Designing a minibinder for a MarR-type protein

The target is an HTH marR-type domain-containing protein from Micromonosporaceae, possibly a single domain of it. The binding site is mostly helical, with some loop residues, and mixes small nonpolar side chains with charged ones.

Target sequence: MSDDLLDDPRLTAVGLFFEVHTGLNARFAAQLCEHGLSPVEFEVLMRLARSPDRQLRMTDLASQTSLSTSGVTRVVDRMERDRYIARRACSSDRRSSYAVITQSGLTKLEQILPGHLALVEEWFTGRLPGDQLATVLDALRTIRDAVNPGATAGSSLGDSDRASHSRPRPEEQSDGAEPSGDAAERLVVEV

Starting binder, 63 residues: QEMSDSEFVKEAYRLFKKIAKKYAGDNPEIKLILMVGFIFGLEYFQQNGLEDEFIKFLKSLLQ

Predicted starting complex, target first:
Amino acid sequence: MSDDLLDDPRLTAVGLFFEVHTGLNARFAAQLCEHGLSPVEFEVLMRLARSPDRQLRMTDLASQTSLSTSGVTRVVDRMERDRYIARRACSSDRRSSYAVITQSGLTKLEQILPGHLALVEEWFTGRLPGDQLATVLDALRTIRDAVNPGATAGSSLGDSDRASHSRPRPEEQSDGAEPSGDAAERLVVEV
Amino acid sequence: QEMSDSEFVKEAYRLFKKIAKKYAGDNPEIKLILMVGFIFGLEYFQQNGLEDEFIKFLKSLLQ
């Protein structure tokens, strides 16, 4: 392999992204663990709390978190034992179920979020001028839509602000069955 | 089996803080490396139902 390949600036670009992610993740995880949640448990709670009706189909939750079906089931099982999540059967598809955040889960998030958001401001959103932050977020959204479109599975809230073409077709969506699938704001759950 | 999943995470992190103090002291880069390993271990052992084994392992690092 030539030295030109080892000096390729694309290696620097991807390295910087992972270095930033690693540093942020470690700081956020420390605060979450103080509150008795692993990072994946917090992500699951946040995605439910920010989804319409405070729920997601288990398959959509797996897609959003990039977990296998068995992986998301194990996380939900743990959180159900701690009463932060409940399951609800899907009346339109007996093979599927919803994970639903409980009032206890919402109360847990209320305890965590002030300190968590202070860390986000200190280490991420407060490090850049507002226009530069907006540019970075737009760029990250563009890349995420190509490499991890499942991060918004079952949610149209972030996609539908702009009358997005990704809105579900009418025959898949009845007036009462899936109340829009509109999802939580993306900023907290980009991991 | 008596410890809730939230109590497990808190206890594991309590032990981890002692380990980080012992091996990293105040060095932030060593603390970061140790925290990455801790997050990975926490998720791996929790996803495999090996919480008691993870606690035992963490305690062994403090001996």
């Amino acid at each position: 392999m030539s030295d030109d390949l080892l000096d390729d600036p694309r290696l620097t670009a991807v390295g910087l992204f992972f270095e930033v992610h690693t540093g942020l993740n470690a700081r956020f995880a420390a605060q979450l663990c103080e509150h008795g949640l692993s990072p994946v448990e917090f992500e699951v709670l946040m995605r439910l709390a920010r989804s319409p009706d405070r729920q997601l189909r288990m398959t959509d939750l797996a897609s959003q978190t990039s977990l296998s079906t068995s992986g998301v089931t194990r996380v939900v099982d743990r959180m159900e034992r701690d009463r932060y999540i409940a399951r609800r059967a899907c009346s339109s598809d007996r093979r599927s179920s919803y994970a639903v955040i409980t009032q206890s889960g919402l109360t847990k998030l209320e305890q965590i979020l002030p300190g968590h958001l202070a860390l986000v401001e200190e280490w991420f959103t407060g490090r850049l001028p507002g226009d530069q932050l907006a540019t970075v977020l737009d760029a990250l959204r563009t890349i995420r839509d190509a490499v991890n479109p499942g991060a918004t599975a079952g949610s149209s809230l972030g996609d539908s602000d702009r009358a997005s073409h990704s809105r579900p077709r009418p025959e898949e969506q009845s007036d009462g069955a899936e109340p829009s699938g509109d999802a939580a704001e993306r900023l907290v759950v980009e991991v | 089996q008596e410890m809730s999943d939230s109590e497990f995470v808190k206890e594991a992190y309590r032990l981890f803080k002692k380990i980080a103090k012992k091996y990293a002291g105040d060095n932030p880069e060593i603390k970061l490396i140790l925290m990455v390993g801790f997050i990975f271990g926490l998720e791996y052992f929790q996803q495999n139902g090996l919480e008691d084994e993870f606690i035992k392992f963490l305690k062994s690092l403090l001996q």

All structures and effects on binding described here come from computation, not measurement. Mutations are always in the binder, and each variant is compared with the parent sequence, meaning the best design so far.

1. What do V9S and Y13E do together? In the binder's first helix, Val9 rests against target Cys33, Gly36 and Leu37, and Tyr13 against target Ala30, Cys33 and Glu34. Result: The variant ranks far worse, and no reliable bound structure emerges. The polar replacements probably give up nonpolar packing, and the new glutamate may repel target Glu34.

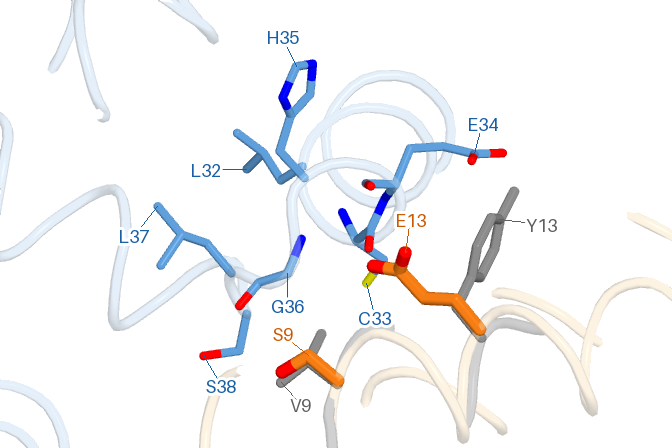
V9S and Y13E laid onto the parent's pose near target Cys33, Glu34, Gly36 and Leu37, with old side chains gray, new ones orange and target residues blue. Dashes in these pictures mark polar contacts in a single prediction; the description keeps to bonds found in a majority of the models.

2. What happens with L42Q, in the second helix, where binder Leu42 lies against target Ser38? Result: The mutation is predicted to be strongly deleterious, leaving the binder's placement uncertain. Although serine is polar, this spot seems to suit leucine better than an amide that is costly to take out of water.

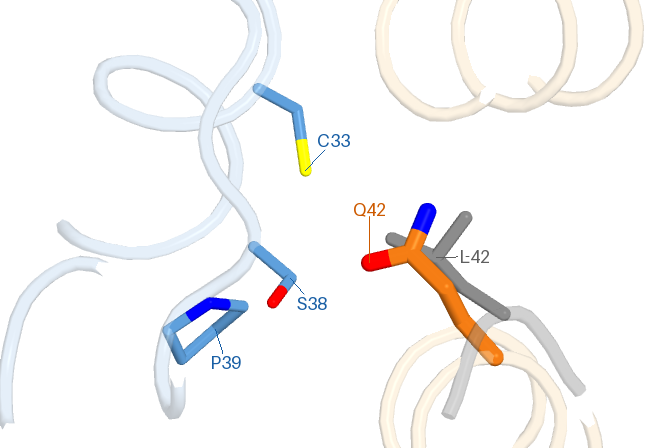
L42Q beside target Cys33, Ser38 and Pro39.

3. How does V9N fare with Q47D? Binder Val9 covers the patch around target Gly36, while binder Gln47 hydrogen-bonds to target Arg78, to the Gly71 backbone and, through its own backbone, to Arg74. Result: This variant is expected to be a much weaker binder. It has no dependable pose, so contacts cannot separate the mutations, though lost nonpolar packing at position 9 is a plausible cause.

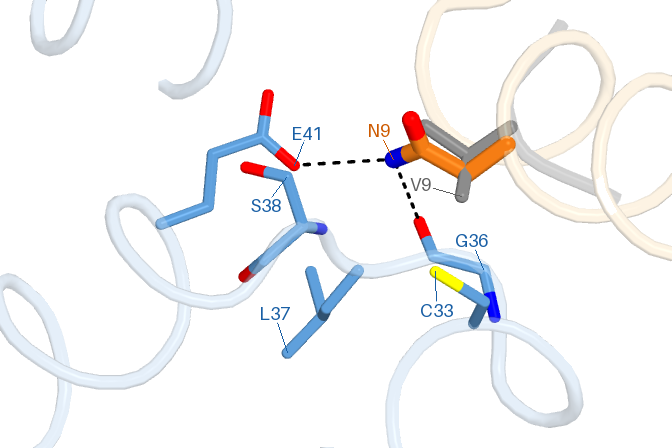
V9N near target Cys33, Gly36 and Leu37.

4. What follows from I39N and Q46F? Binder Ile39 touches target Ala29, and binder Gln46 hydrogen-bonds to target Glu41 and leans on Arg78. Result: The calculation strongly disfavors the pair and cannot place the binder with confidence. Asparagine may be too polar for the alanine surface, or phenylalanine too bulky for its charged surroundings.

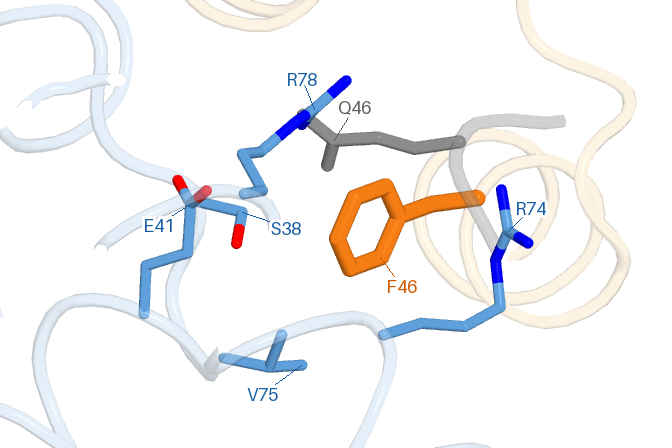
Q46F among target Glu41, Arg74 and Arg78.

5. How do Y13L and M35R affect the design? Binder Tyr13 spans target Ala30, Cys33 and Glu34, and binder Met35 lies across target Ala26, Ala29 and Ala30. Result: Together they are predicted to be severely damaging, with no convincing complex. Alanines offer arginine no counter-charge, and leucine covers less surface than tyrosine, so either could be responsible.

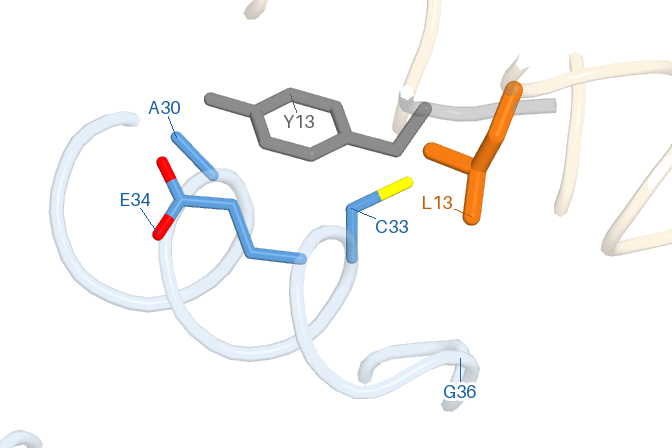
Y13L facing target Ala30, Cys33 and Glu34.

6. What is the effect of D5S with I39F? Binder Asp5 contacts target Arg78 and forms a salt bridge with Arg81, but sits near the like-charged Asp82; binder Ile39 meets target Ala29. Result: The variant ranks worse. Ser5 keeps the target Arg78 contact and hydrogen-bonds to Glu41, and binder Gln46 gains a hydrogen bond to target Arg78. Phe39 spreads over target Ala26, Ala29, Ala30 and Cys33, while binder Met35 loses touch with target Ala29 and Ala30. The ring may be gaining its contacts at its neighbor's expense.

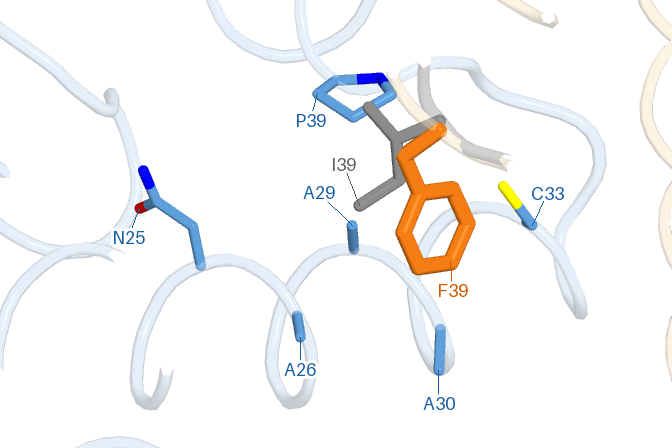
I39F with target Ala26, Ala29, Ala30 and Cys33.

7. What if I39F is paired with S4T? Binder Ser4, in a loop, only grazes target Asp82, and binder Ile39 sits on target Ala29. Result: A much weaker binder is expected, and its pose is unresolved. The recurrence of Phe39 casts suspicion on its bulk, but contacts do not explain the larger drop.

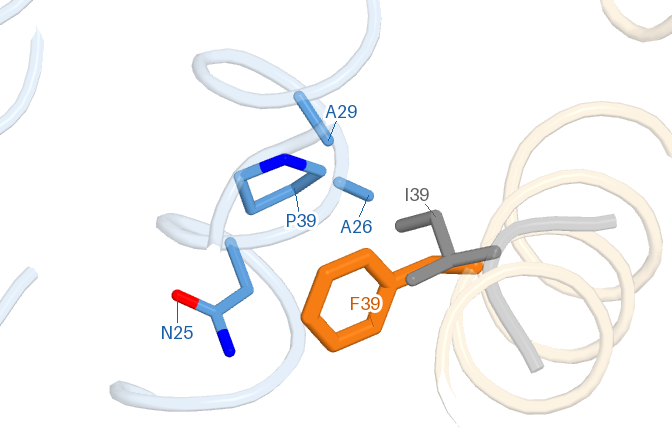
I39F near target Asn25, Ala26, Ala29 and Pro39.

8. What comes of V9M and F38N? Binder Val9 fits against target Cys33, Gly36 and Leu37, whereas binder Phe38 just brushes target Cys33. Result: The combination is predicted to be highly deleterious and yields no trustworthy pose. Methionine may be too long for the patch, or losing the aromatic ring may loosen the binder's own core.

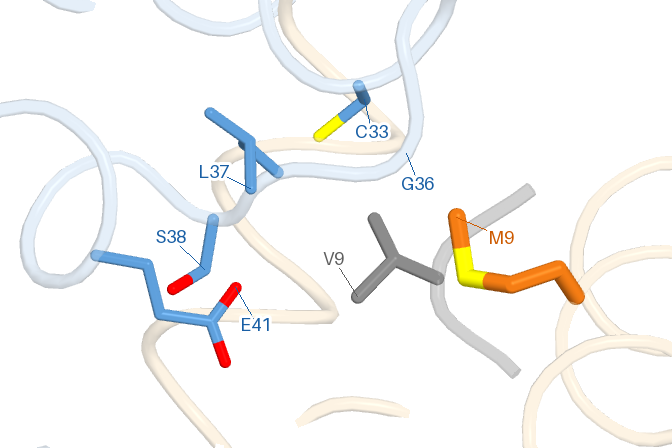
V9M laid onto the parent's pose beside target Cys33, Gly36 and Leu37.

9. How does the design respond to D5Y and M35I? Binder Asp5 pairs with target Arg81, and binder Met35 covers target Ala26, Ala29 and Ala30. Result: It ranks far worse, without a clear binding arrangement. Tyrosine removes the salt bridge's negative charge and adds bulk, while branched isoleucine may lack methionine's reach; their shares are unknown.

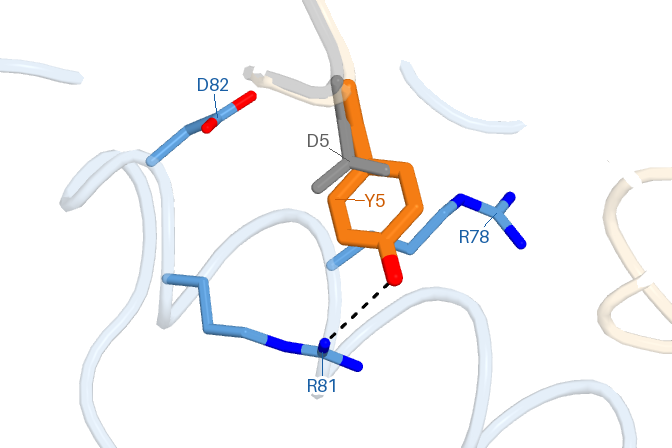
D5Y next to target Arg78, Arg81 and Asp82.

10. What does V9T do alone, where binder Val9 meets target Cys33, Gly36 and Leu37? Result: The mutation is strongly disfavored by the calculation, which finds no reliable pose. Threonine has nearly valine's shape, with a hydroxyl in place of a methyl, so this position appears to need a nonpolar side chain.

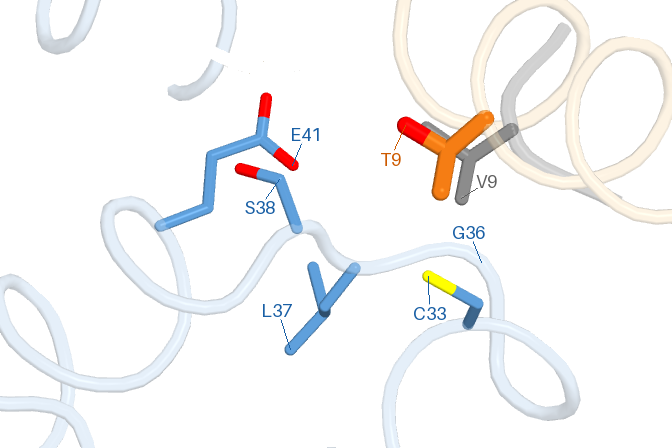
V9T against target Cys33, Gly36 and Leu37.

11. What about D5S combined with V9N? Binder Asp5 sits by target Arg78, Arg81 and Asp82, and binder Val9 by target Cys33, Gly36 and Leu37. Result: The pair is predicted to be very damaging, and the complex is poorly defined. Given V9T, polarity at position 9 is the likelier cause.

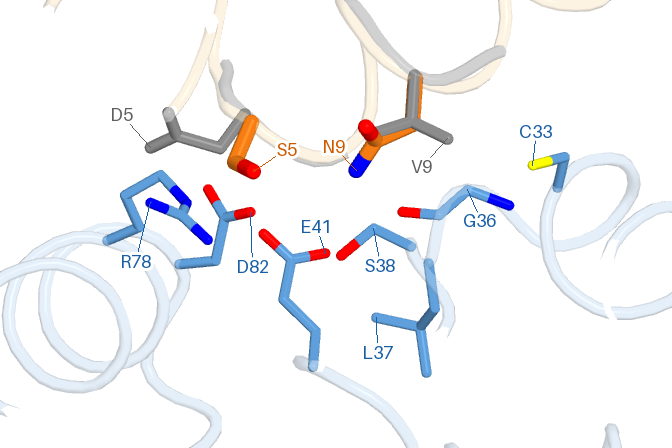
V9N and D5S laid onto the parent's pose near target Cys33, Leu37, Arg78 and Asp82.

12. How do Q46M and Q47D fare together? Binder Gln46 hydrogen-bonds to target Glu41 and touches Arg78, while binder Gln47 bonds to target Gly71, Arg74 and Arg78. Result: The variant is predicted to be beneficial and becomes the parent sequence. Met46 lies along target Arg78 and bonds to it through the binder backbone. Asp47 keeps the backbone bond to target Arg74, adding packing and a salt bridge, and the backbone of binder Asp5 gains a bond to target Asp82. Charge pairing and packing against arginine plausibly help, though neither mutation is isolated. This also points to V9N as the liability in variant 3.

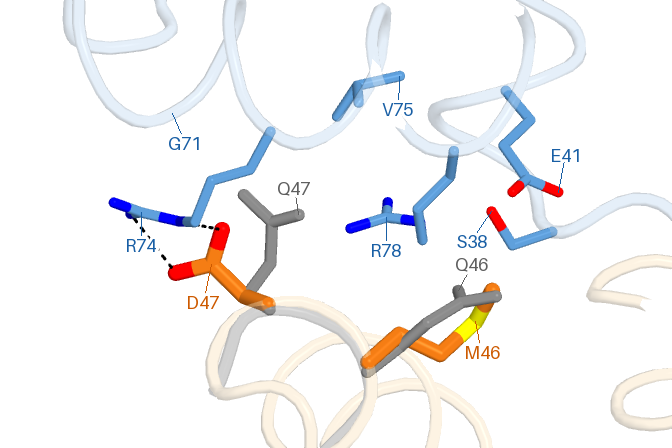
Q46M and Q47D with target Glu41, Gly71, Arg74 and Arg78.

13. What does G41A change, given that binder Gly41 has no lasting contact with the target? Result: It is predicted to be neutral, and the parent sequence is kept. Ala41 makes no stable contact either, and alanine's greater helix preference brings no evident gain.

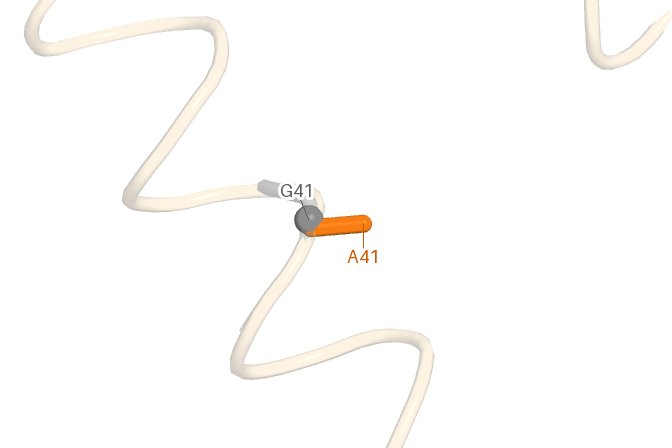
G41A, with no target residue near enough to be drawn.

14. What happens with S4N and S6Y? Binder Ser4 skims target Asp82; in this parent, binder Ser6 touches target Gly36, hydrogen-bonds to its backbone, and uses its own backbone to bond to target Asp82. Result: The variant is expected to be a weaker binder. Asn4 remains peripheral, while Tyr6 rests on target Gly36 and Lys108, keeping the Asp82 bond but not the Gly36 one. Binder Asp5 also loses its backbone bond to target Asp82. These losses may outweigh the relief of separating binder Lys10 from target Lys108.

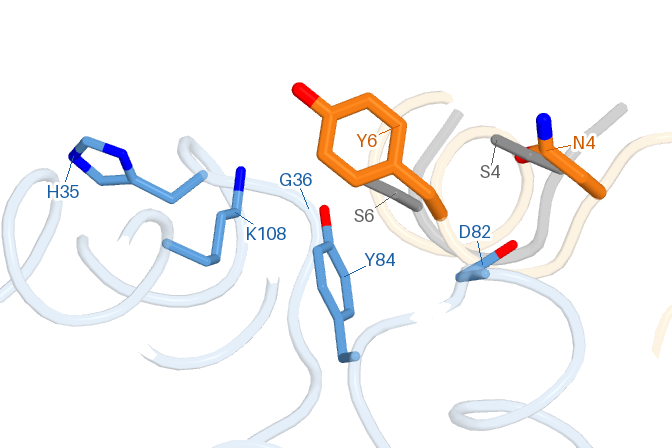
S4N and S6Y near target Gly36, Asp82 and Lys108.

15. What does D5S do by itself? Binder Asp5 contacts target Arg78, pairs with Arg81, and makes a backbone bond to the similarly charged Asp82. Result: The calculation favors the mutation, which is carried forward. Ser5 retains the Arg78 contact and backbone bond and adds a hydrogen bond to target Glu41. That bond and reduced repulsion probably repay the lost salt bridges to target Arg81 and between binder Lys17 and target Glu34. Although the parent differs, this suggests that the accompanying mutations hurt variants 6 and 11.

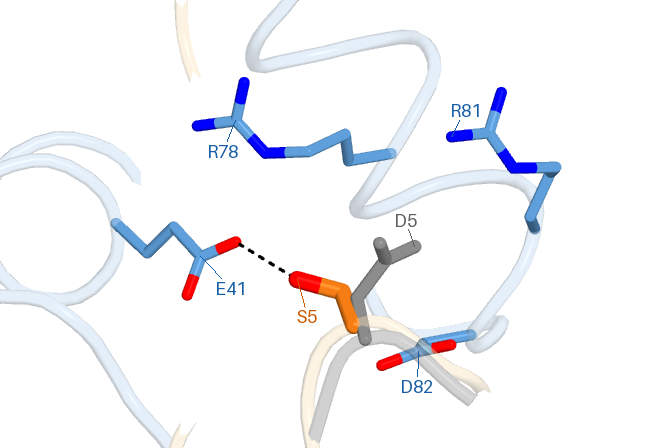
D5S among target Glu41, Arg78, Arg81 and Asp82.

16. How does E43I fare, where binder Glu43 touches target Val40 and hydrogen-bonds to its backbone? Result: It ranks far worse. Ile43 still contacts target Val40, but its side chain cannot hydrogen-bond. Leaving that backbone group without a partner is the likely cost.

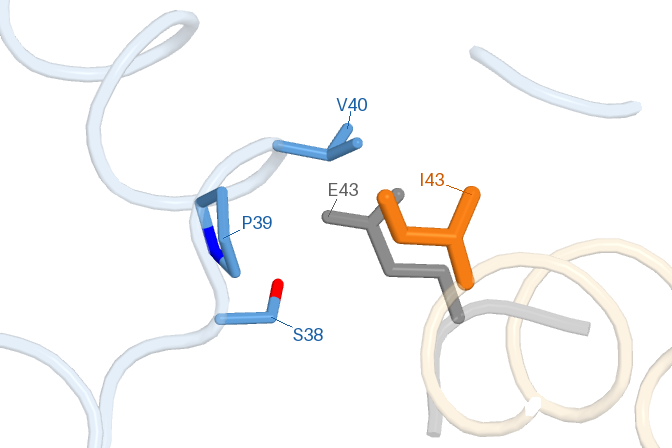
E43I beside target Ser38, Pro39 and Val40.

17. What is the effect of S6E with I55L? Binder Ser6 now bonds to target Asp82 through its backbone, and Ile55, in the binder's third helix, has no persistent target contact. Result: The pair is predicted to be advantageous and is kept. Glu6 preserves the backbone bond, touches target Gly36, hydrogen-bonds to Tyr84 and forms a salt bridge with Lys108; binder Glu43 gains a bond to target Ser38. These gains seem to outweigh placing a negative charge near target Asp82. Leu55 stays off the interface but could contribute through the fold.

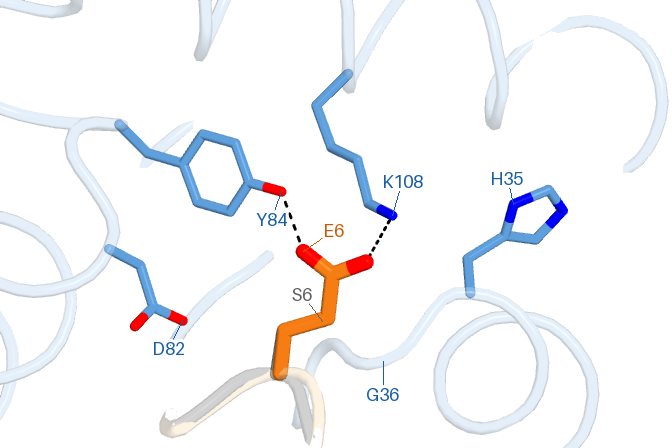
S6E with target Gly36, Asp82, Tyr84 and Lys108.

The best design is variant 17, carrying D5S, S6E, Q46M, Q47D and I55L. It ranks far better than the start, and its interface is predicted with confidence.

Final sequence: QEMSSEEFVKEAYRLFKKIAKKYAGDNPEIKLILMVGFIFGLEYFMDNGLEDEFLKFLKSLLQ

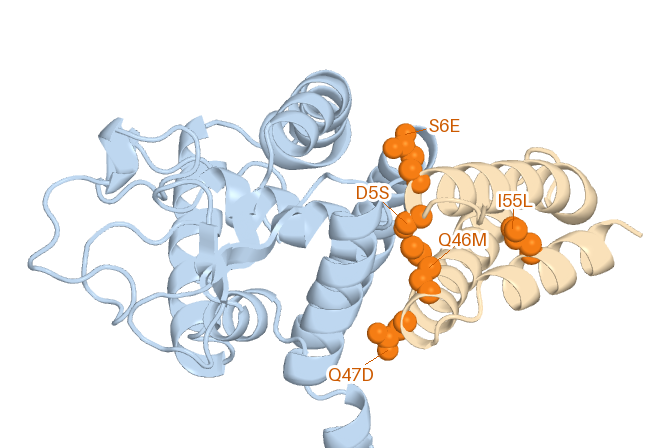
The final complex, with the target pale blue, the binder pale orange and side chains that differ from the start as orange spheres.

Against this target, the predictions favor a closely fitted nonpolar center. Single mutations support binder Val9 against target Cys33, Gly36 and Leu37, and binder Leu42 against target Ser38. Binder Tyr13, Met35 and Ile39 cover the target's alanine-rich helix and appear worth keeping, though they are only changed in pairs.

Around that center, the predictions favor matched partners: binder Glu43 for the target Val40 backbone and Ser38, a small neutral Ser5 for target Glu41, acidic residues at binder positions 6 and 47 for target Lys108 and Arg74, and a flexible Met46 along target Arg78. They argue against polar replacements at binder positions 9 and 42 and against losing the hydrogen bond at 43. Less certainly, they also disfavor a longer side chain at 9, charge or branching at 35, and aromatic rings at 5, 6, 39 and 46.